# Sequence changes in a minibinder against the Rubisco small subunit

The target is the ribulose bisphosphate carboxylase small subunit from Prochlorococcus marinus subsp. pastoris.

Target sequence: MPFQSSVGDYQTVATLETFGFLPPMTQEEIYDQIAYIIAQGWSPVIEHVHPSGSMQTYWSYWKLPFFGEKDLNLVVSELEACHRAYPDHHVRIIGYDAYTQSQGTAFAVFQGR

Starting binder sequence: QERVLSFPAKDSPRGQRLKRRMLDALRKMPGARVEPLDEDGNTVRVTYRDDRGRRRTDIFKFD

Predicted structure:
Amino acid sequence: MPFQSSVGDYQTVATLETFGFLPPMTQEEIYDQIAYIIAQGWSPVIEHVHPSGSMQTYWSYWKLPFFGEKDLNLVVSELEACHRAYPDHHVRIIGYDAYTQSQGTAFAVFQGR
Amino acid sequence: QERVLSFPAKDSPRGQRLKRRMLDALRKMPGARVEPLDEDGNTVRVTYRDDRGRRRTDIFKFD
């Protein structure tokens, strides 16, 4: 299921996370980035936070990391589920690189309010 | 500590447009300094000041 236009319209607001400074990504760009996470062999991790906590280093996990996930549509489905459960939260996805034990990539998908 | 954030860009016109838009946005951040780390500008160090005035550094890679 494709993202709604609000996903691609994530606004750059003066938040402390670099993700708030990034331009809104289109649905196709978000799909490209998720496919990139999978192609790197990274584990997708979905996190969310109320906007009052957007400056925090640690956000809340949405369920567990996708260990070994190869299906882009399942990742998208969980992003949408997180947004439905917490419609006023920021939602981001992280590509966790278990080899370096670090984030290989990270970007916001839904803006909270 | 520097974060390294990677985005696909090199082999697609859509990725190249995203890279351009991201670099333009990064240059507009308060106190921003965008420093290429390679000849093609596909790895850049971005130093900026966050909302609390703290100096931050991130590395952006466009693969």

Every structure and every effect on binding described here is computed rather than measured.

## Trial 1: p.Phe7His and p.Tyr48Thr

With p.Phe7His and p.Tyr48Thr, predicted binding regresses from the starting design, which remains the running best. In the binder's first strand, Phe7 rests against target Gln33, whereas histidine hydrogen-bonds to target Gln33 and Thr105. Binder position 48 exchanges target Phe21 for Leu16, and the pose shifts. The new polar contacts may not repay the loss of two large aromatic surfaces.

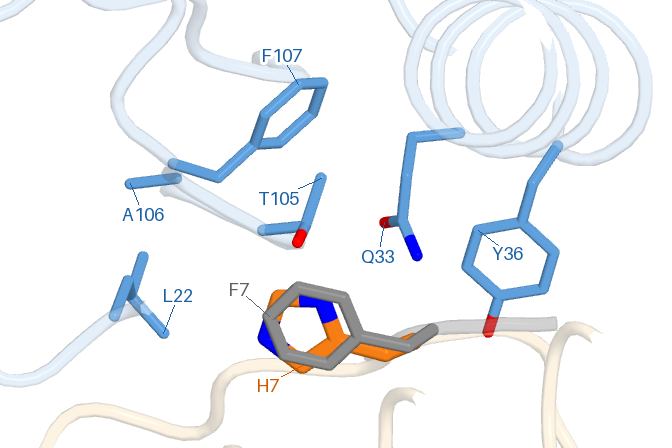
The p.Phe7His change, with the old side chain gray, the new one orange, and target residues including Gln33 and Thr105 blue. Throughout, dashed lines are the polar contacts of just the one model drawn; the text goes by what most predictions agree on, which may be fewer bonds.

## Trial 2: p.Val4Thr, p.Arg21Trp and p.Asp51Tyr

Computed against the running best, p.Val4Thr, p.Arg21Trp and p.Asp51Tyr are strongly negative for binding and are discarded. Binder Arg21, on the helix, forms a salt bridge with target Glu29, which tryptophan cannot reproduce. That loss is a plausible cause, but the variant cannot be placed reliably, so its contacts are unknown.

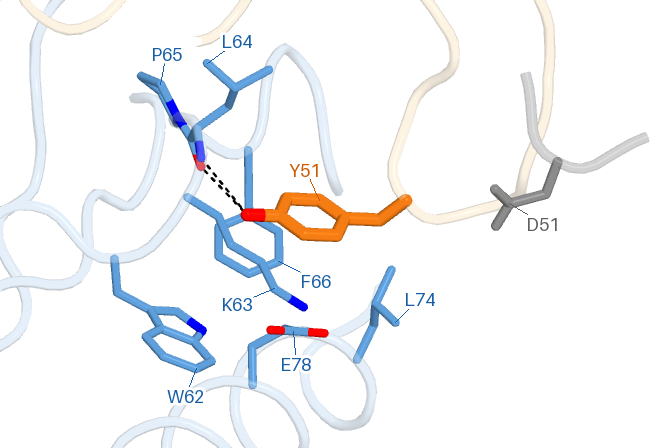
The p.Asp51Tyr change, with the old binder laid onto the new pose, and target Trp62, Lys63 and Phe66.

## Trial 3: p.Ser6Pro, p.Leu18Phe and p.Arg21Lys

When p.Ser6Pro, p.Leu18Phe and p.Arg21Lys are introduced, predicted binding is greatly weakened, and the set is dropped. No dependable pose emerges. In the running best, binder Ser6 pairs backbone to backbone with target Gly104. Proline lacks an amide hydrogen and restricts the backbone, so it could disrupt this strand pairing.

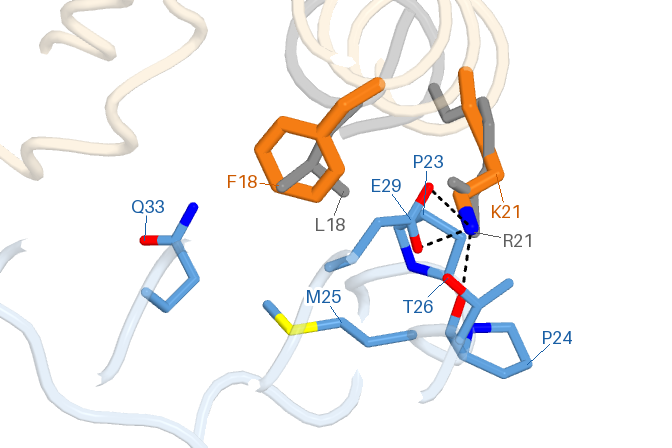
The p.Arg21Lys and p.Leu18Phe changes, with target Pro24, Met25 and Glu29.

## Trial 4: p.Ser6Asn and p.Asp63Gln

After p.Ser6Asn and p.Asp63Gln, modelled affinity worsens, and neither is kept. Binder Asn6 retains serine's contacts and adds a hydrogen bond to the backbone of target Gly104. At the binder's C-terminus, Gln63 still hydrogen-bonds to target Tyr36 but no longer packs against it. These modest differences do not clearly explain the decline.

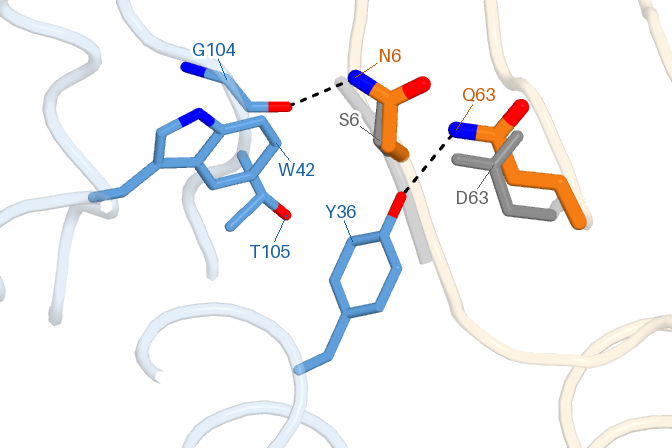
The p.Ser6Asn and p.Asp63Gln changes, with target Tyr36 and Gly104.

## Trial 5: p.Leu5Lys, p.Asp50Leu and p.Arg52Gln

The combination of p.Leu5Lys, p.Asp50Leu and p.Arg52Gln is a predicted regression, so the running best stands. Binder position 5 trades packing against target Thr105 for a hydrogen bond to the Ala106 backbone. Binder position 50 moves from target Leu16 to Ala14, and position 52 leaves target Met55. The lost packing may outweigh the contacts gained.

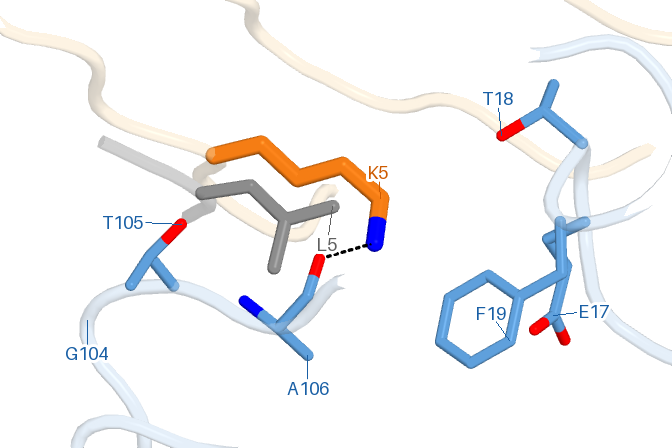
The p.Leu5Lys change, with target Phe19, Thr105 and Ala106.

## Trial 6: p.Arg3Thr, p.Ser6Gln and p.Arg21Met

The computed effect of p.Arg3Thr, p.Ser6Gln and p.Arg21Met on binding is strongly negative, and they are set aside. The pose is too uncertain to interpret. Methionine offers length without the charge that pairs binder Arg21 with target Glu29, although replacing the strand-pairing Ser6 could also contribute.

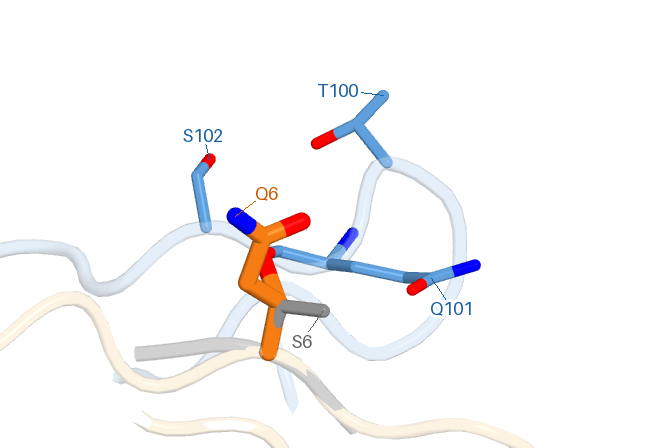
The p.Ser6Gln change, with the old binder laid onto the new pose, and target Thr100, Gln101 and Ser102.

## Trial 7: p.Leu18Phe and p.Arg21Lys

When p.Leu18Phe and p.Arg21Lys are introduced, predicted binding improves, and both are carried forward. Binder Phe18 lies against target Met25 and Glu29, as leucine does, but offers a broader surface. Binder Lys21 keeps the salt bridge to target Glu29 and the hydrogen bond to the Pro24 backbone, while adding contact with Pro23. Fuller packing may explain the gain, though neither change is isolated. Trial 3 differs only by p.Ser6Pro, which identifies proline as the damaging change there.

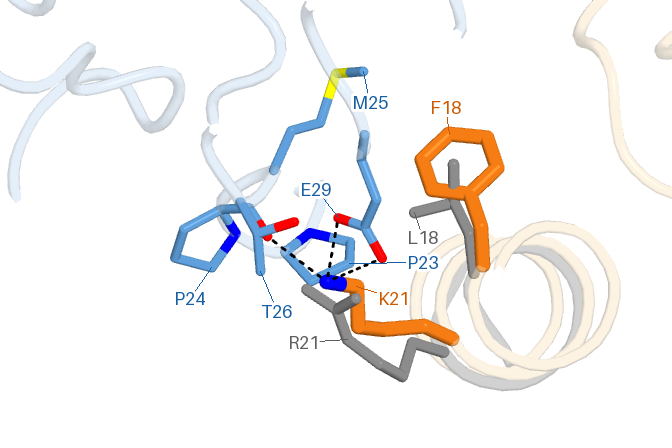
The p.Arg21Lys and p.Leu18Phe changes, with target Pro23, Met25 and Glu29.

## Trial 8: p.Leu5Phe, p.Met29Leu and p.Asp51Arg

After p.Leu5Phe, p.Met29Leu and p.Asp51Arg, modelled affinity improves, and all three join the running best. Binder position 5 moves from target Thr105 to Ala106, and loop position 29 from target Phe21 to Leu16. Binder Arg51 keeps contact with target Met55 but loses Val13. The aromatic ring may fit the target strand better, but the contacts single out no cause, and binder Asp50 now approaches the like-charged target Glu17.

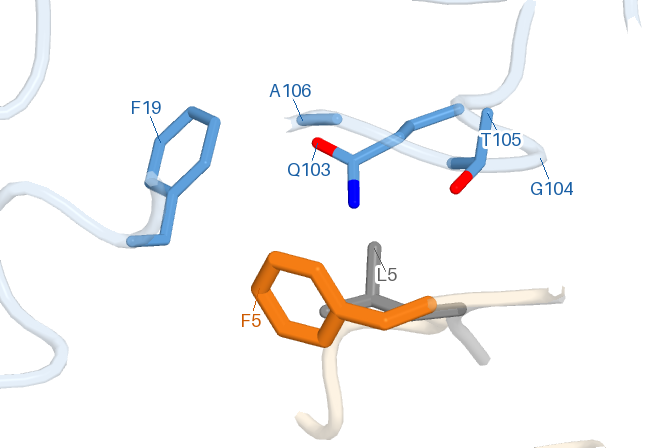
The p.Leu5Phe change, with target Phe19, Thr105 and Ala106.

## Trial 9: p.Arg3Leu, p.Val4Ser and p.Tyr48Trp

With p.Arg3Leu, p.Val4Ser and p.Tyr48Trp, predicted binding regresses sharply, and the running best stands. Binder position 3 loses its hydrogen bond to target Leu16, and position 4 its backbone bond to target Gln103. The bulkier Trp48 meets target Glu17 instead of Leu16. The pose shifts and binder Ser6 no longer pairs with target Gly104, suggesting that the strand loses its alignment.

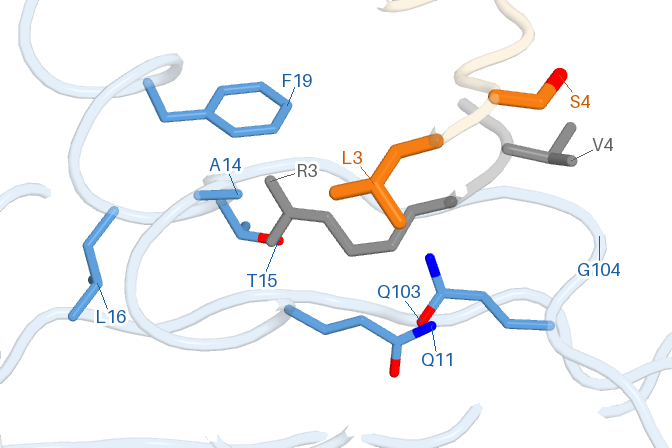
The p.Arg3Leu and p.Val4Ser changes, with target Gln11, Leu16 and Gln103.

## Trial 10: p.Ser6Tyr and p.Lys21Met

Computed against the running best, p.Ser6Tyr and p.Lys21Met are strongly negative for binding and are rejected. No trustworthy pose results. Tyrosine may crowd the pairing with target Gly104, while methionine removes the charge facing target Glu29. Their contributions cannot be separated.

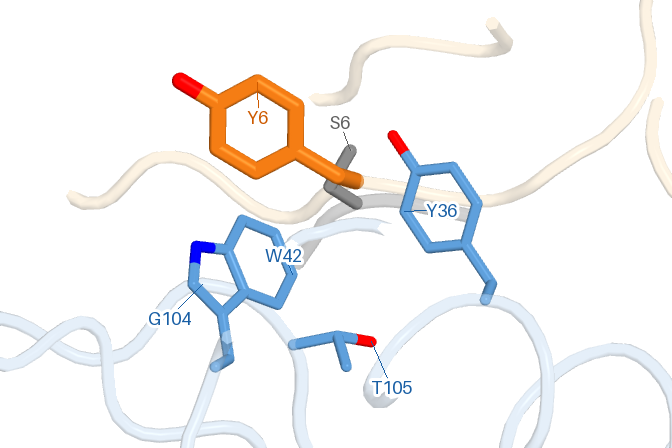
The p.Ser6Tyr change, with target Tyr36, Trp42 and Gly104.

## Trial 11: p.Pro8Gly, p.Lys21Ser and p.Ala25Tyr

When p.Pro8Gly, p.Lys21Ser and p.Ala25Tyr are introduced, predicted binding weakens, and none is retained. Binder Gly8 gains a backbone hydrogen bond to target Gln33 but gives up proline's packing on Asp32, Gln33 and Tyr36. Binder Ser21 loses the bonds to target Pro24 and Glu29. In the shifted pose, binder Tyr25 spreads across target Gly20 to Pro23, apparently without making up the difference.

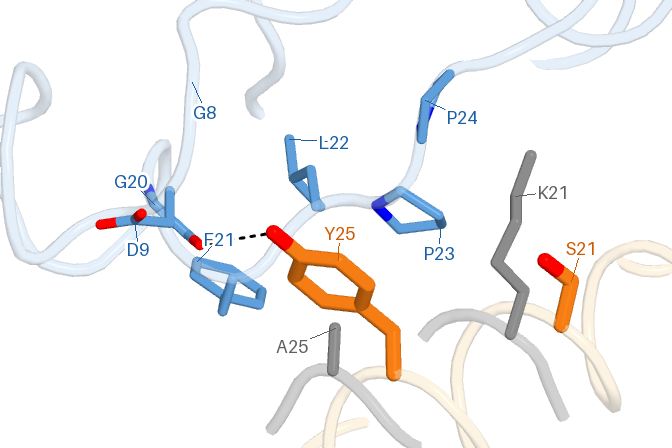
The p.Ala25Tyr and p.Lys21Ser changes, with target Gly20 through Pro24.

## Trial 12: p.Pro8Lys and p.Asp63Asn

After p.Pro8Lys and p.Asp63Asn, modelled affinity improves, giving a new running best. Binder Lys8 makes a backbone hydrogen bond to target Gln33 and, unlike glycine, preserves packing against Tyr36. Binder Asn63 keeps its hydrogen bond to that tyrosine but loses its packing. Removing proline frees a backbone amide, which may help, although binder Ser6 gives up its own bond to target Gln33. Binder Phe7 also gains contact with target Phe107.

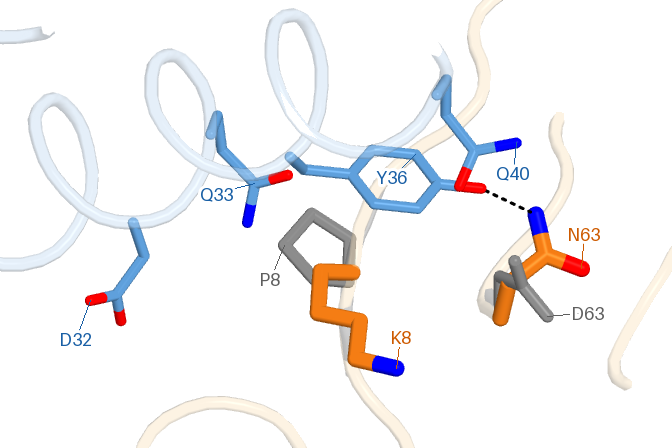
The p.Pro8Lys and p.Asp63Asn changes, with target Asp32, Gln33 and Tyr36.

## Trial 13: p.Lys8Ser and p.Lys21Ser

The pair p.Lys8Ser and p.Lys21Ser is a large predicted regression and is discarded. Binder Ser8 preserves lysine's contacts. Binder Ser21 still touches target Pro23 but loses the Pro24 hydrogen bond and Glu29 salt bridge, and the pose shifts. The short, neutral residue on the helix is therefore the likelier cause.

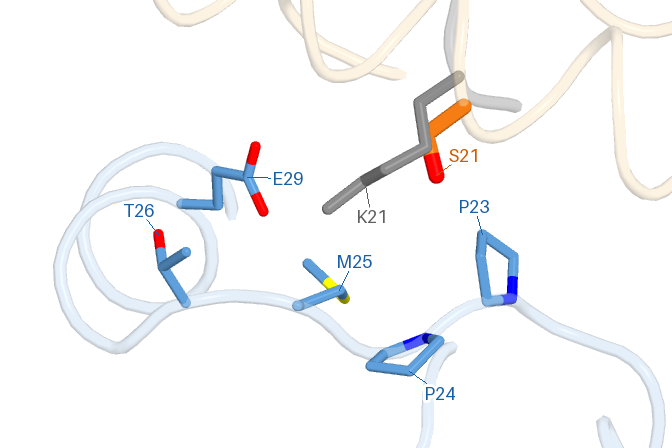
The p.Lys21Ser change, with target Pro23, Pro24 and Glu29.

## Trial 14: p.Lys8Ala and p.Lys21Arg

The computed effect of p.Lys8Ala and p.Lys21Arg on binding is negative, so both lysines stay. Binder Ala8 retains the contacts with target Gln33 and Tyr36. Binder Arg21 keeps the polar bonds but leaves target Pro23, while binder Phe7 loses target Phe107. Reduced packing may contribute, though the contacts do not settle which change matters.

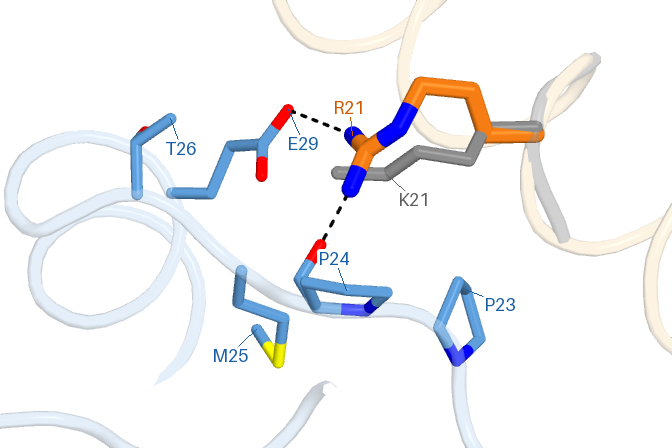
The p.Lys21Arg change, with target Pro23, Pro24 and Glu29.

## Trial 15: p.Phe5Leu and p.Lys21Arg

When p.Phe5Leu and p.Lys21Arg are introduced, predicted binding is essentially unchanged, and the running best is retained. Binder Leu5 rests on target Thr105 in place of Phe19 and Ala106. Here binder Arg21 keeps all of lysine's contacts, including target Pro23. Unless the changes offset each other, both are tolerated, which suggests that losing Lys8 matters in trial 14.

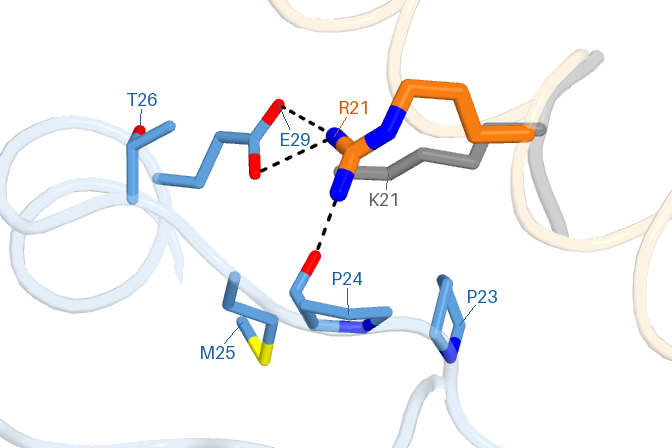
The p.Lys21Arg change, with target Pro23 through Thr26 and Glu29.

## Trial 16: p.Arg3Ser and p.Asp58Gln

After p.Arg3Ser and p.Asp58Gln, modelled affinity worsens, and both are dropped. Binder Arg3 only grazes target Glu17 and Gln103, and serine makes no lasting contact, while binder Gln58 newly reaches target Leu16. The cost may be indirect, since neighbouring binder Val4 and Phe5 lose target Gln103 and Ala106, respectively.

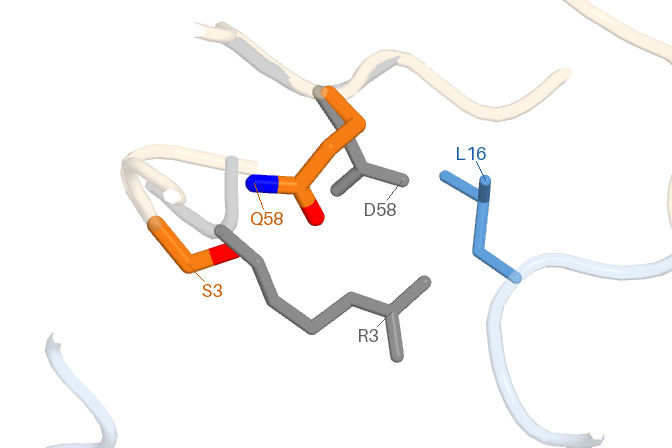
The p.Arg3Ser and p.Asp58Gln changes, with the old binder laid onto the new pose, and target Leu16.

## Trial 17: p.Ser6Pro and p.Lys21Asn

With p.Ser6Pro and p.Lys21Asn, predicted binding regresses sharply, and neither is adopted. Binder Pro6 packs against target Trp42, Gly104 and Thr105 but loses the hydrogen bonding to Gly104. Binder Asn21 touches target Pro23 without bonding to Pro24 or Glu29. Packing alone seems a poor substitute for these polar anchors.

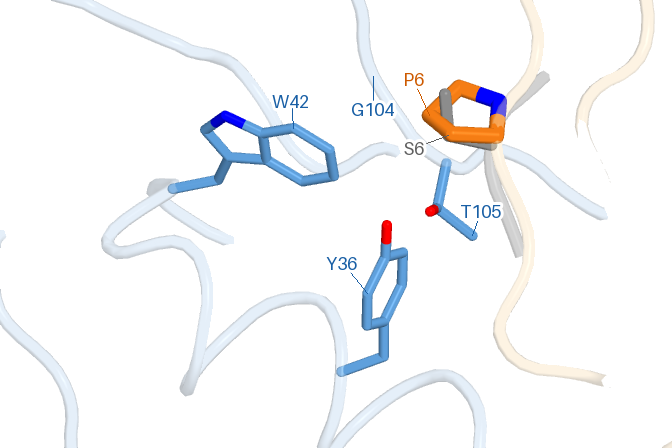
The p.Ser6Pro change, with target Trp42, Gly104 and Thr105.

## The resulting design

The overall best is the design from trial 12, which is predicted to bind far better than the start and has a confidently modelled interface. It carries p.Leu5Phe, p.Pro8Lys, p.Leu18Phe, p.Arg21Lys, p.Met29Leu, p.Asp51Arg and p.Asp63Asn.

Final binder sequence: QERVFSFKAKDSPRGQRFKRKMLDALRKLPGARVEPLDEDGNTVRVTYRDRRGRRRTDIFKFN

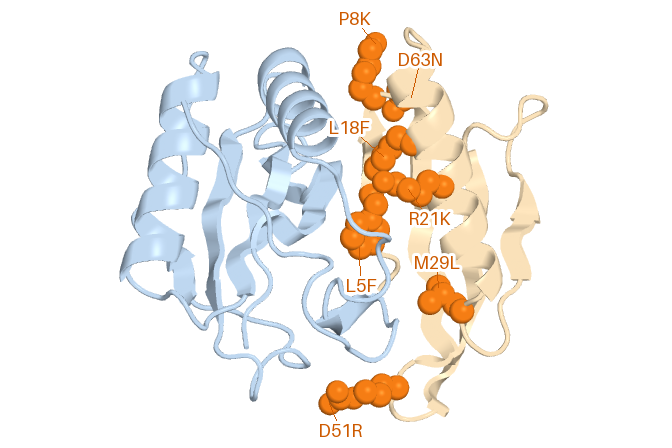
The final complex, with the target pale blue, the binder pale orange, and side chains that differ from the start as orange spheres.

## What the target wants from a binder

The predictions favor a binder strand, positions 4 to 8, whose backbone hydrogen-bonds to target Gln103, Gly104, Thr105 and Gln33. Its preferred side chains are phenylalanine or leucine at 5, a small serine at 6, phenylalanine at 7 against target Phe107, and lysine at 8 against target Tyr36, which binder Asn63 also hydrogen-bonds.

On the binder helix, they favor phenylalanine at 18 over target Met25 and a long, positive side chain at 21, lysine or in some settings arginine, reaching target Glu29 and the Pro24 backbone. Binder Met22 and Ala25 cover target Pro23, and binder Arg14, never varied, pairs with target Asp32.

The clearest things to avoid are proline at binder position 6 and a neutral residue at 21. Larger residues at 6 and replacements of Arg3 or Tyr48 also appear only in designs with weaker predicted binding. Because the changes come in groups, most of these preferences remain inferences.